The target is a DUF2314 domain-containing protein from the PVC group.

Target sequence: MAESQSPVNPETDAPTAEAKQAALFKQFEKTLTNAEMTGQFTIVGKEVPPIKESYTIHSVKKMSQSDYWVFTARIKYGKKDITLPMPLQVKWAGNKPVIYLNNVTIPGLGTFSSYTVIDGDKYAGTWQHGDVGGHMFGTITPSRQKASAPKAE

Starting binder: MKDKEKVKKELEKYFNNPILKEFVEEFKEQYKKLNKKERKKLLKKYFGRYDGFDVDDLFDIFEKLLAN

Co-folded model of the target and the binder:
Amino acid sequence: MAESQSPVNPETDAPTAEAKQAALFKQFEKTLTNAEMTGQFTIVGKEVPPIKESYTIHSVKKMSQSDYWVFTARIKYGKKDITLPMPLQVKWAGNKPVIYLNNVTIPGLGTFSSYTVIDGDKYAGTWQHGDVGGHMFGTITPSRQKASAPKAE
Amino acid sequence: MKDKEKVKKELEKYFNNPILKEFVEEFKEQYKKLNKKERKKLLKKYFGRYDGFDVDDLFDIFEKLLAN
């Protein structure tokens, strides 16, 4: 979707609103550049403890004409270890971003939905893969380029 | 997965998504400036490893996709 930002009234809101949005986008990029999201997820309907997870986000980049951002991320799922750029919508509840995976098909892995809020160095949300889904949550920290946290978790 | 051809087709379809067009064009510009060895290194950084695919497989796929 190639849509520009809302029209701007330069006399009342434009510089402050644009500066505020730019600061939010820059902070979001900073939080998720070379970052590791480490936490746990649950499976609704199963009596097991939450399961450890980790995602490495190399970068995020806003598309010029939409609310899509390209997340270049390493995803470990089952026996697969994939890195690819993913176009995901990011919607803002005030100054808090919500990352939307809305039936996103990842080649070789399947189709996933997830709605995850980022609040500073914390994330929390839901996930769905086919008939299985649950909750996910954790912390966001700078990534350790040494690959010290692959699937061994 | 035993369906290497299926994943290859899924990857080709994935990168033909109009939502990714801006990213693909920007990546193409960066990629063109690199020699073959550097291109494979870049692909490995961005795409990692897929079951049944090595870096040469990814190189062949991405060269074809970028030609379009």

All structures and binding effects here are predictions from modelled interfaces, not measurements.

In this model, E22→F/F47→Q/D51→W appears to leave the binder far worse at binding the target. In the template (the best design so far, here the starting binder), E22 hydrogen-bonds to the target's S64, F47 lies against its L84 and P85, and D51 grazes its K80. The variant has no reliable placement. Phenylalanine cannot make side-chain hydrogen bonds and glutamine suits a nonpolar patch poorly, so either could contribute.

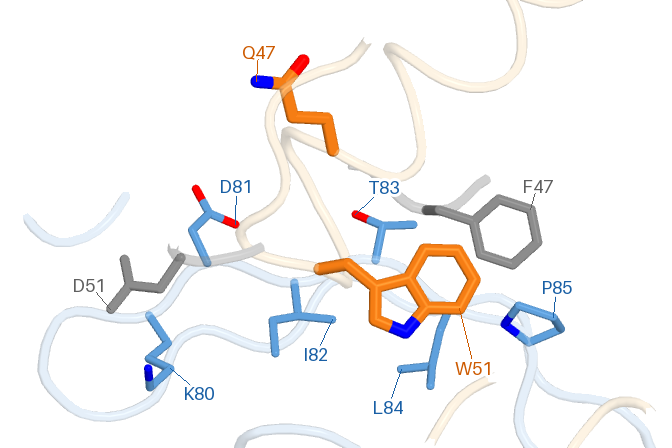
D51→W and F47→Q, overlaid on the template's pose near target K80, L84 and P85, with old side chains gray, new ones orange and target residues blue. The close-ups each come from a single predicted structure, whose polar contacts are dashed; the discussion ignores those that don't recur across predictions.

The E26→W variant is predicted to bind about as tightly as the template, and is not adopted. On the binder's second helix, a salt bridge to the target's K61 gives way to tryptophan packing against the same lysine. The charge pair therefore seems replaceable.

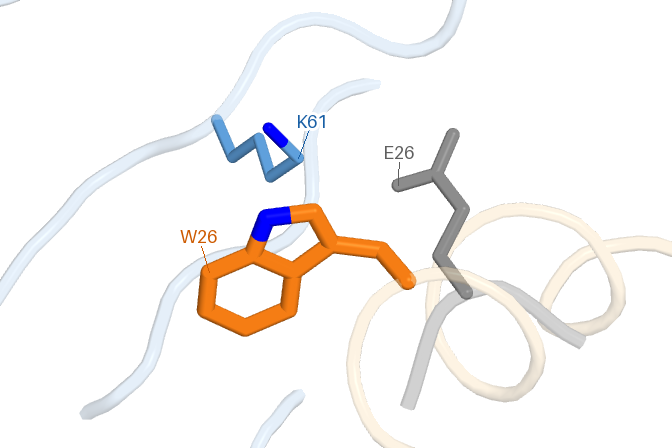
E26→W beside target K61.

With I19→L/Y46→N/F47→S, the binder's predicted hold on the target loosens sharply. The template's I19 rests on the target's Y68 and P87, while its Y46 covers target T72 and forms a backbone hydrogen bond with target L84. The variant's position is uncertain. Trading neighbouring aromatic rings for small polar groups plausibly strips away buried surface.

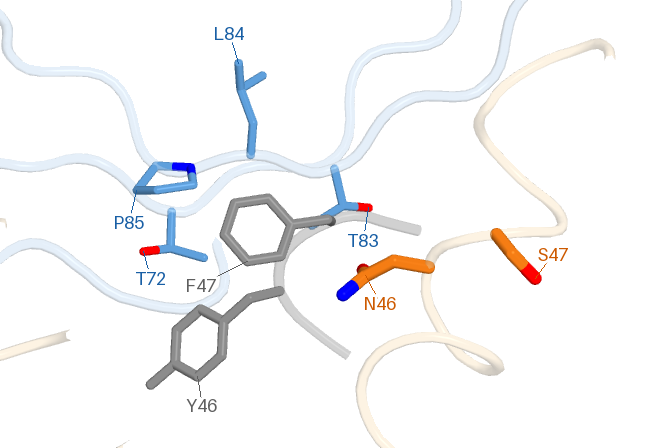
Y46→N and F47→S, overlaid on the template's pose near target T72, L84 and P85.

D51→E appears to leave the binder no better or worse in this model, so the template stays. The longer acid in this binder loop brushes the target's K79 through I82, where aspartate reached only K80, but makes no firm contact.

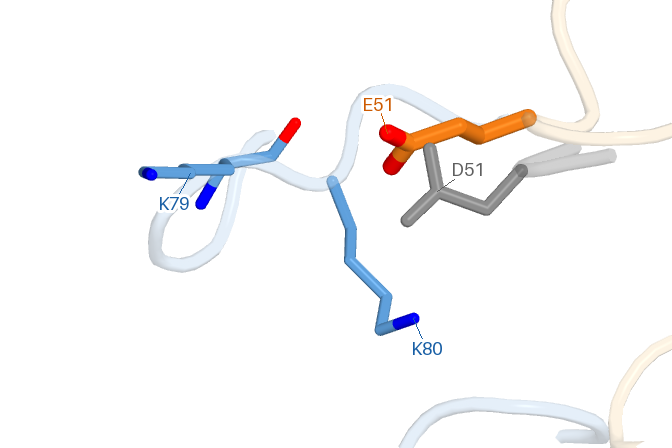
D51→E near target K79 and K80.

The Y14→T/F47→Y variant is expected to bind less tightly than the template. Y14, on the binder's first helix, normally lies against the target's L84 and P107 and hydrogen-bonds to the backbone of its P85. Threonine is probably too short for this, and tyrosine at binder position 47 may bring a hydroxyl onto a nonpolar patch. With no dependable structure, both explanations remain guesses.

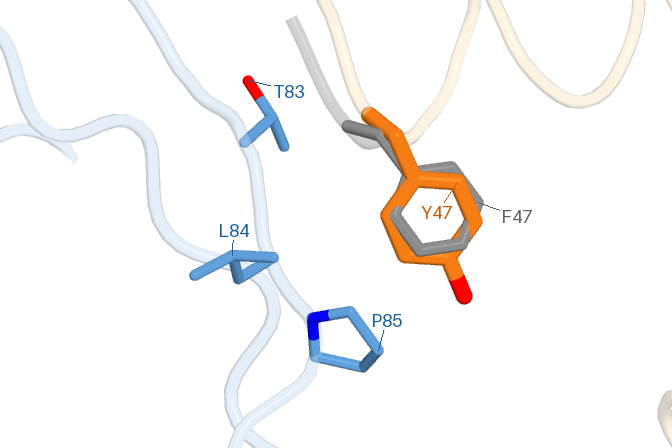
F47→Y near target T83, L84 and P85.

With Y14→W/E22→D/R49→V, the modelled hold weakens greatly, and no convincing complex emerges. Tryptophan lacks the hydroxyl that Y14 can offer the target's backbone, and aspartate may fall short of the target's S64. The template's R49 only skims target D81 and I82, making it a less obvious suspect.

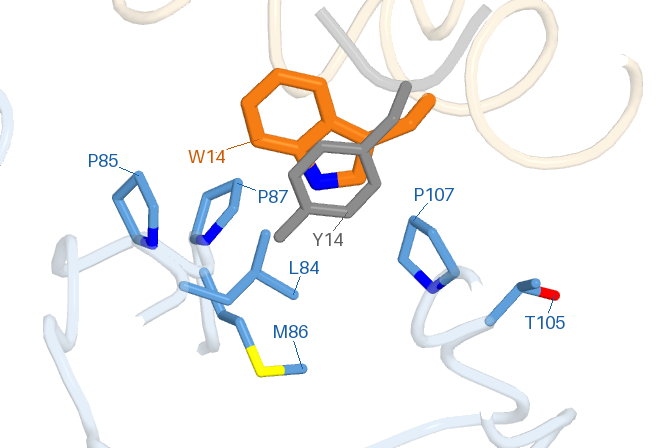
Y14→W near target L84, P85 and P107.

In this model, V7→I makes no appreciable difference to binding and is not kept. Both side chains lean from the binder's first helix onto the target's G108, where an extra carbon apparently finds little more to cover.

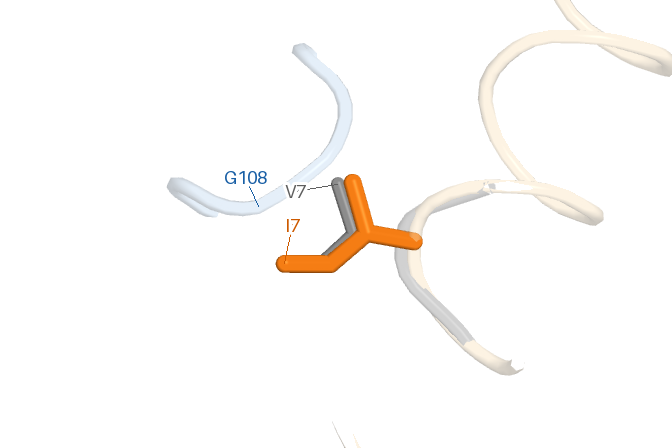
V7→I beside target G108.

The Y14→F/E22→D variant is predicted to bind more weakly than the template, and its placement is unreliable. Both edits are conservative, yet each threatens hydrogen bonding: phenylalanine has no hydroxyl for the backbone of target P85, and aspartate has less reach toward target S64. That geometry may matter, though the two effects cannot be separated.

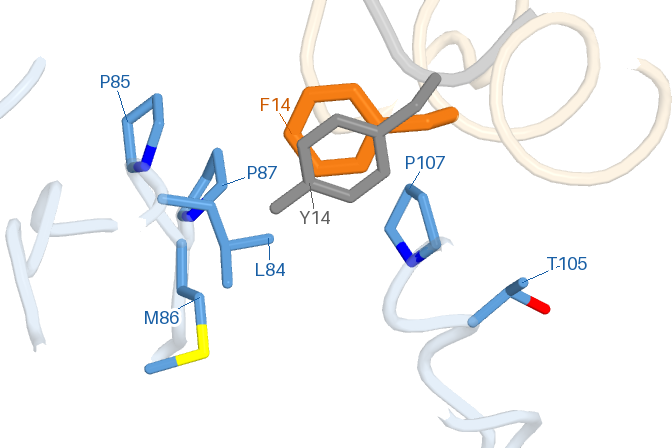
Y14→F near target L84, P85 and P107.

With V7→L/F23→M/Y46→T, the computed hold slackens drastically. The template's F23 sits on the target's V70 and P85, and its Y46 on target T72. The model cannot place the variant with confidence, but losing both rings seems a likelier cause than the modest change beside target G108.

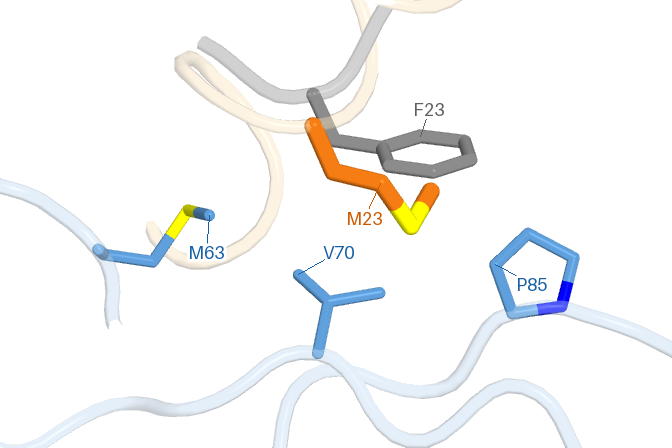
F23→M, overlaid on the template's pose near target M63, V70 and P85.

Y14→W/F47→W/Y50→L appears in this model to leave the binder worse at binding. The template's Y50 lies on the target's I82 and P107, and its Y14 and F47 share target L84. No trustworthy new contacts are available. All the replacements are hydrophobic, which suggests that this region also cares about shape or hydrogen bonding.

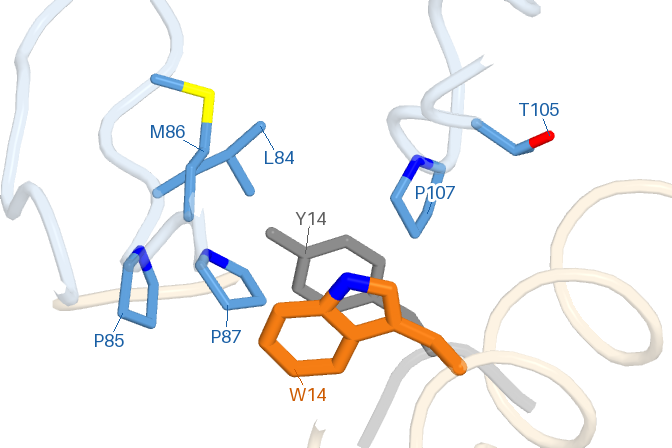
Y14→W beside target L84, P85 and P107.

The L20→M variant is predicted to bind more tightly than the template, and replaces it. Both residues press from the binder's second helix onto the target's P87. The contacts alone do not explain the gain, though flexible methionine may settle better against the proline ring.

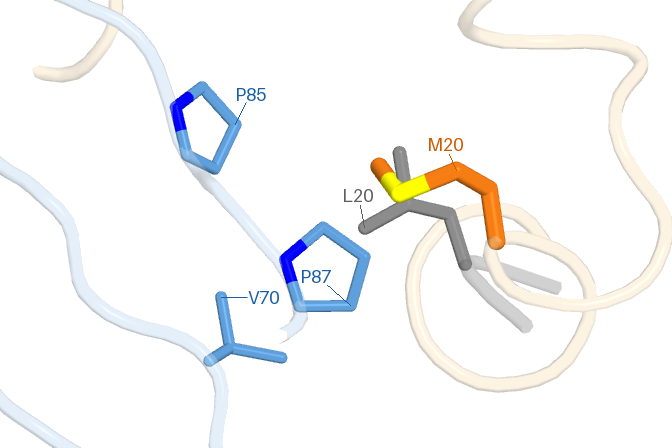
L20→M near target V70, P85 and P87.

With K32→L/K45→F, the predicted hold tightens, and both edits enter the template. Binder position 32 has no lasting target contact before or after. On the binder's third helix, K45 only grazed the target's T83, whereas F45 nestles among its H58, T72 and A147 to A149, with a backbone hydrogen bond to H58.

This new patch is the likely source of the gain, although F45 is not tested alone. Elsewhere, binder Y14, F23 and K33 pick up target P85, M63 and A152 respectively, while binder V7 and E10 lose their contacts with the target's P107–G108 loop.

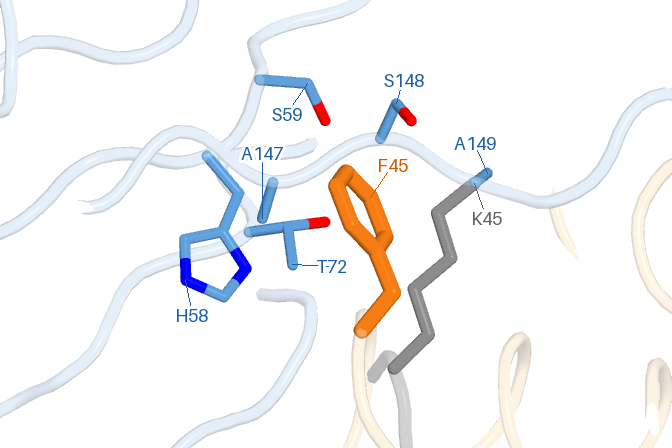
K45→F among target H58, S59, T72 and A147 to A149.

In this model, K33→E/F45→Y leaves binding about where it was, and the template stands. The binder's Y45 keeps most of the patch and hydrogen-bonds to the target's S59, but gives up target T72 and the backbone bond to H58. Binder E33 only brushes target A152. The first helix regains its loop contacts, while binder Y14 and F23 shed their recent additions, so gains and losses may cancel.

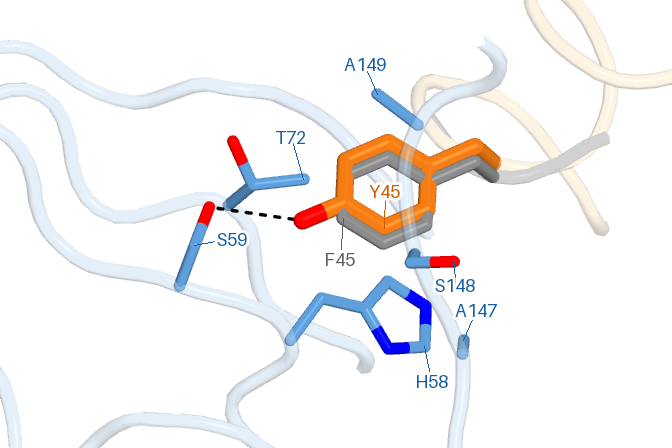
F45→Y near target H58, S59, T72 and A147 to A149.

The F59→Y/L65→I/A67→V variant is predicted to bind more tightly than the template and takes its place. All three positions are on the binder's fourth helix, with no persistent target contact before or after. Binder V7 and E10 return to the target's P107–G108 loop, while binder Y14 stops packing on target P85 and binder F23 leaves target M63. The previous variant shows the same shifts without a gain, so they do not explain this one. An indirect effect on the binder's fold is possible.

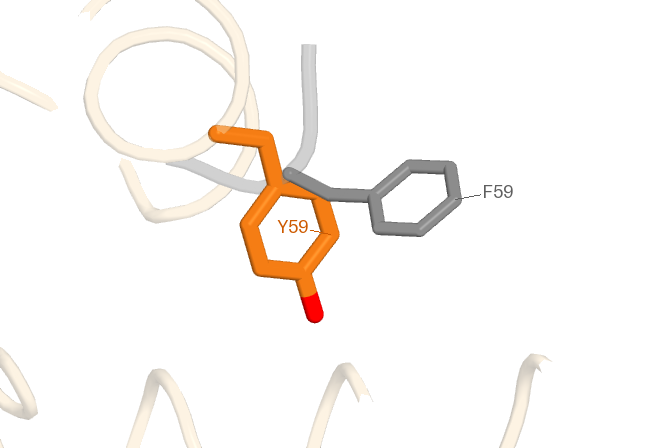
F59→Y, with no target residue close enough to be drawn.

With Y46→H, the modelled hold is essentially unchanged, and tyrosine stays. The binder's histidine still lies on the target's T72 and now hydrogen-bonds to it, but loses the packing on target P85 and the backbone bond with target L84. A smaller polar ring seems to be an even trade.

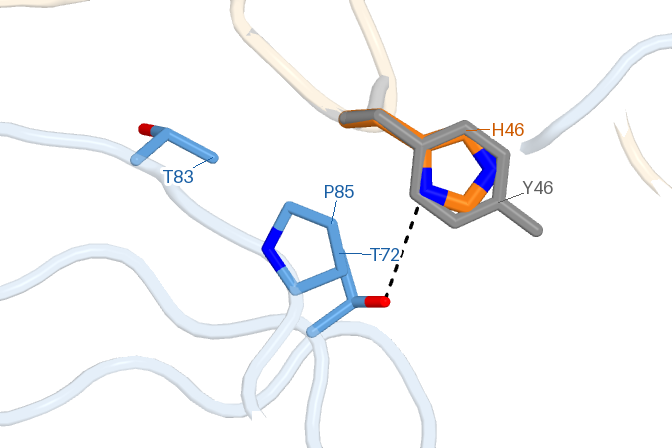
Y46→H near target T72, T83 and P85.

In this model, I19→L/Y46→H/R49→G appears to weaken binding. Binder L19 keeps the target's Y68 and P87, and binder H46 keeps target L84 and P85 but leaves T72. In the current template, R49 packs on and forms a salt bridge with the target's D81. Glycine loses both interactions, and the backbone bond to target T83 passes to binder G48. Binder V7, F15 and Q30 also lose contacts. Since Y46→H is tolerated alone, the other edits or their combination probably bear the cost.

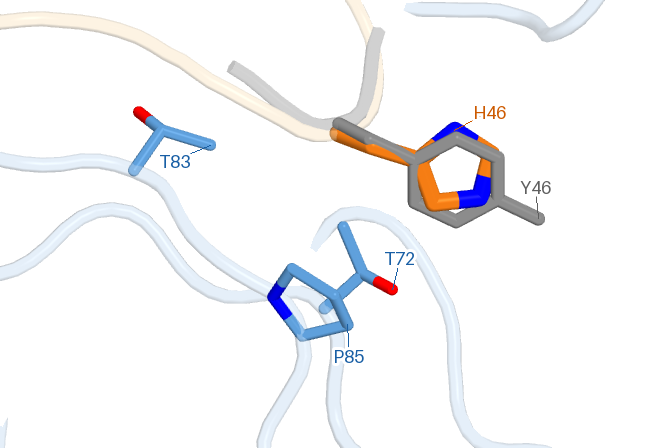
Y46→H beside target T72, T83 and P85.

The I19→L/Q30→E/Y46→H variant is predicted to bind far less tightly than the template. The binder's Q30 hydrogen-bonds to the backbone of target P150, and glutamate, which cannot donate to a carbonyl, loses that contact. Binder L19 keeps its partners, and binder H46 keeps target T72 and L84 but not P85. Also gone are binder L42's contact with target P150, binder F15's with target L84, and the salt bridge from binder R49. Q30→E is a plausible cause, but I19→L appears only in variants predicted to be weaker and cannot be cleared.

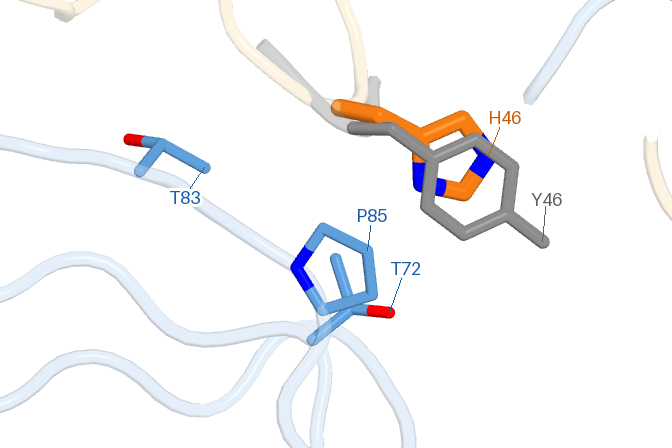
Y46→H with target T72, T83 and P85.

The best design overall carries L20→M/K32→L/K45→F/F59→Y/L65→I/A67→V. It is predicted to bind far better than the starting binder, with a confidently modelled interface.

Final binder: MKDKEKVKKELEKYFNNPIMKEFVEEFKEQYLKLNKKERKKLLKFYFGRYDGFDVDDLYDIFEKILVN

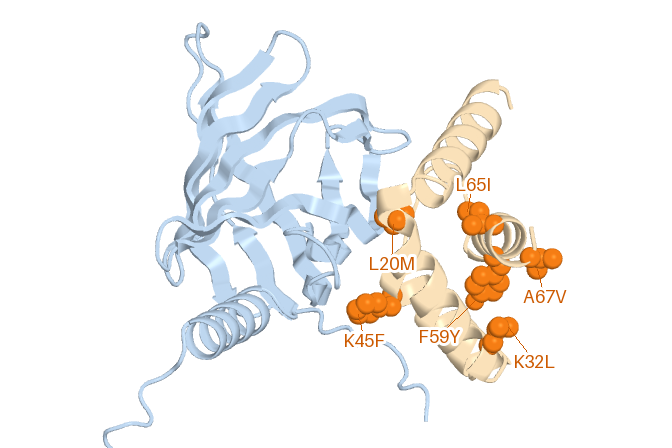
The whole final complex, with the target pale blue, the binder pale orange and side chains that differ from the start as orange spheres.

The predictions favor covering the target's L84, P85, P87 and P107 with well-fitted hydrophobic side chains. On the binder, that means tyrosine at 14 and 50, phenylalanine at 15, 23 and 47, isoleucine at 19, and methionine over leucine at 20. They also favor an aromatic ring at binder position 45 for the patch around target H58 and A147 to A149, and tyrosine or histidine at 46 beside target T72.

Around this core, the favored designs keep binder E22 for target S64, binder Q30 for the backbone of target P150, and binder R49 for target D81. Binder positions 7, 26 and 51 each tolerate the single edit tried there. The predictions discourage swapping the central rings for small or polar residues, enlarging those at 14 and 47 to tryptophan, and removing or shortening hydrogen-bonding side chains. These warnings come from combined edits, so they are firmer for the groups than for any one position.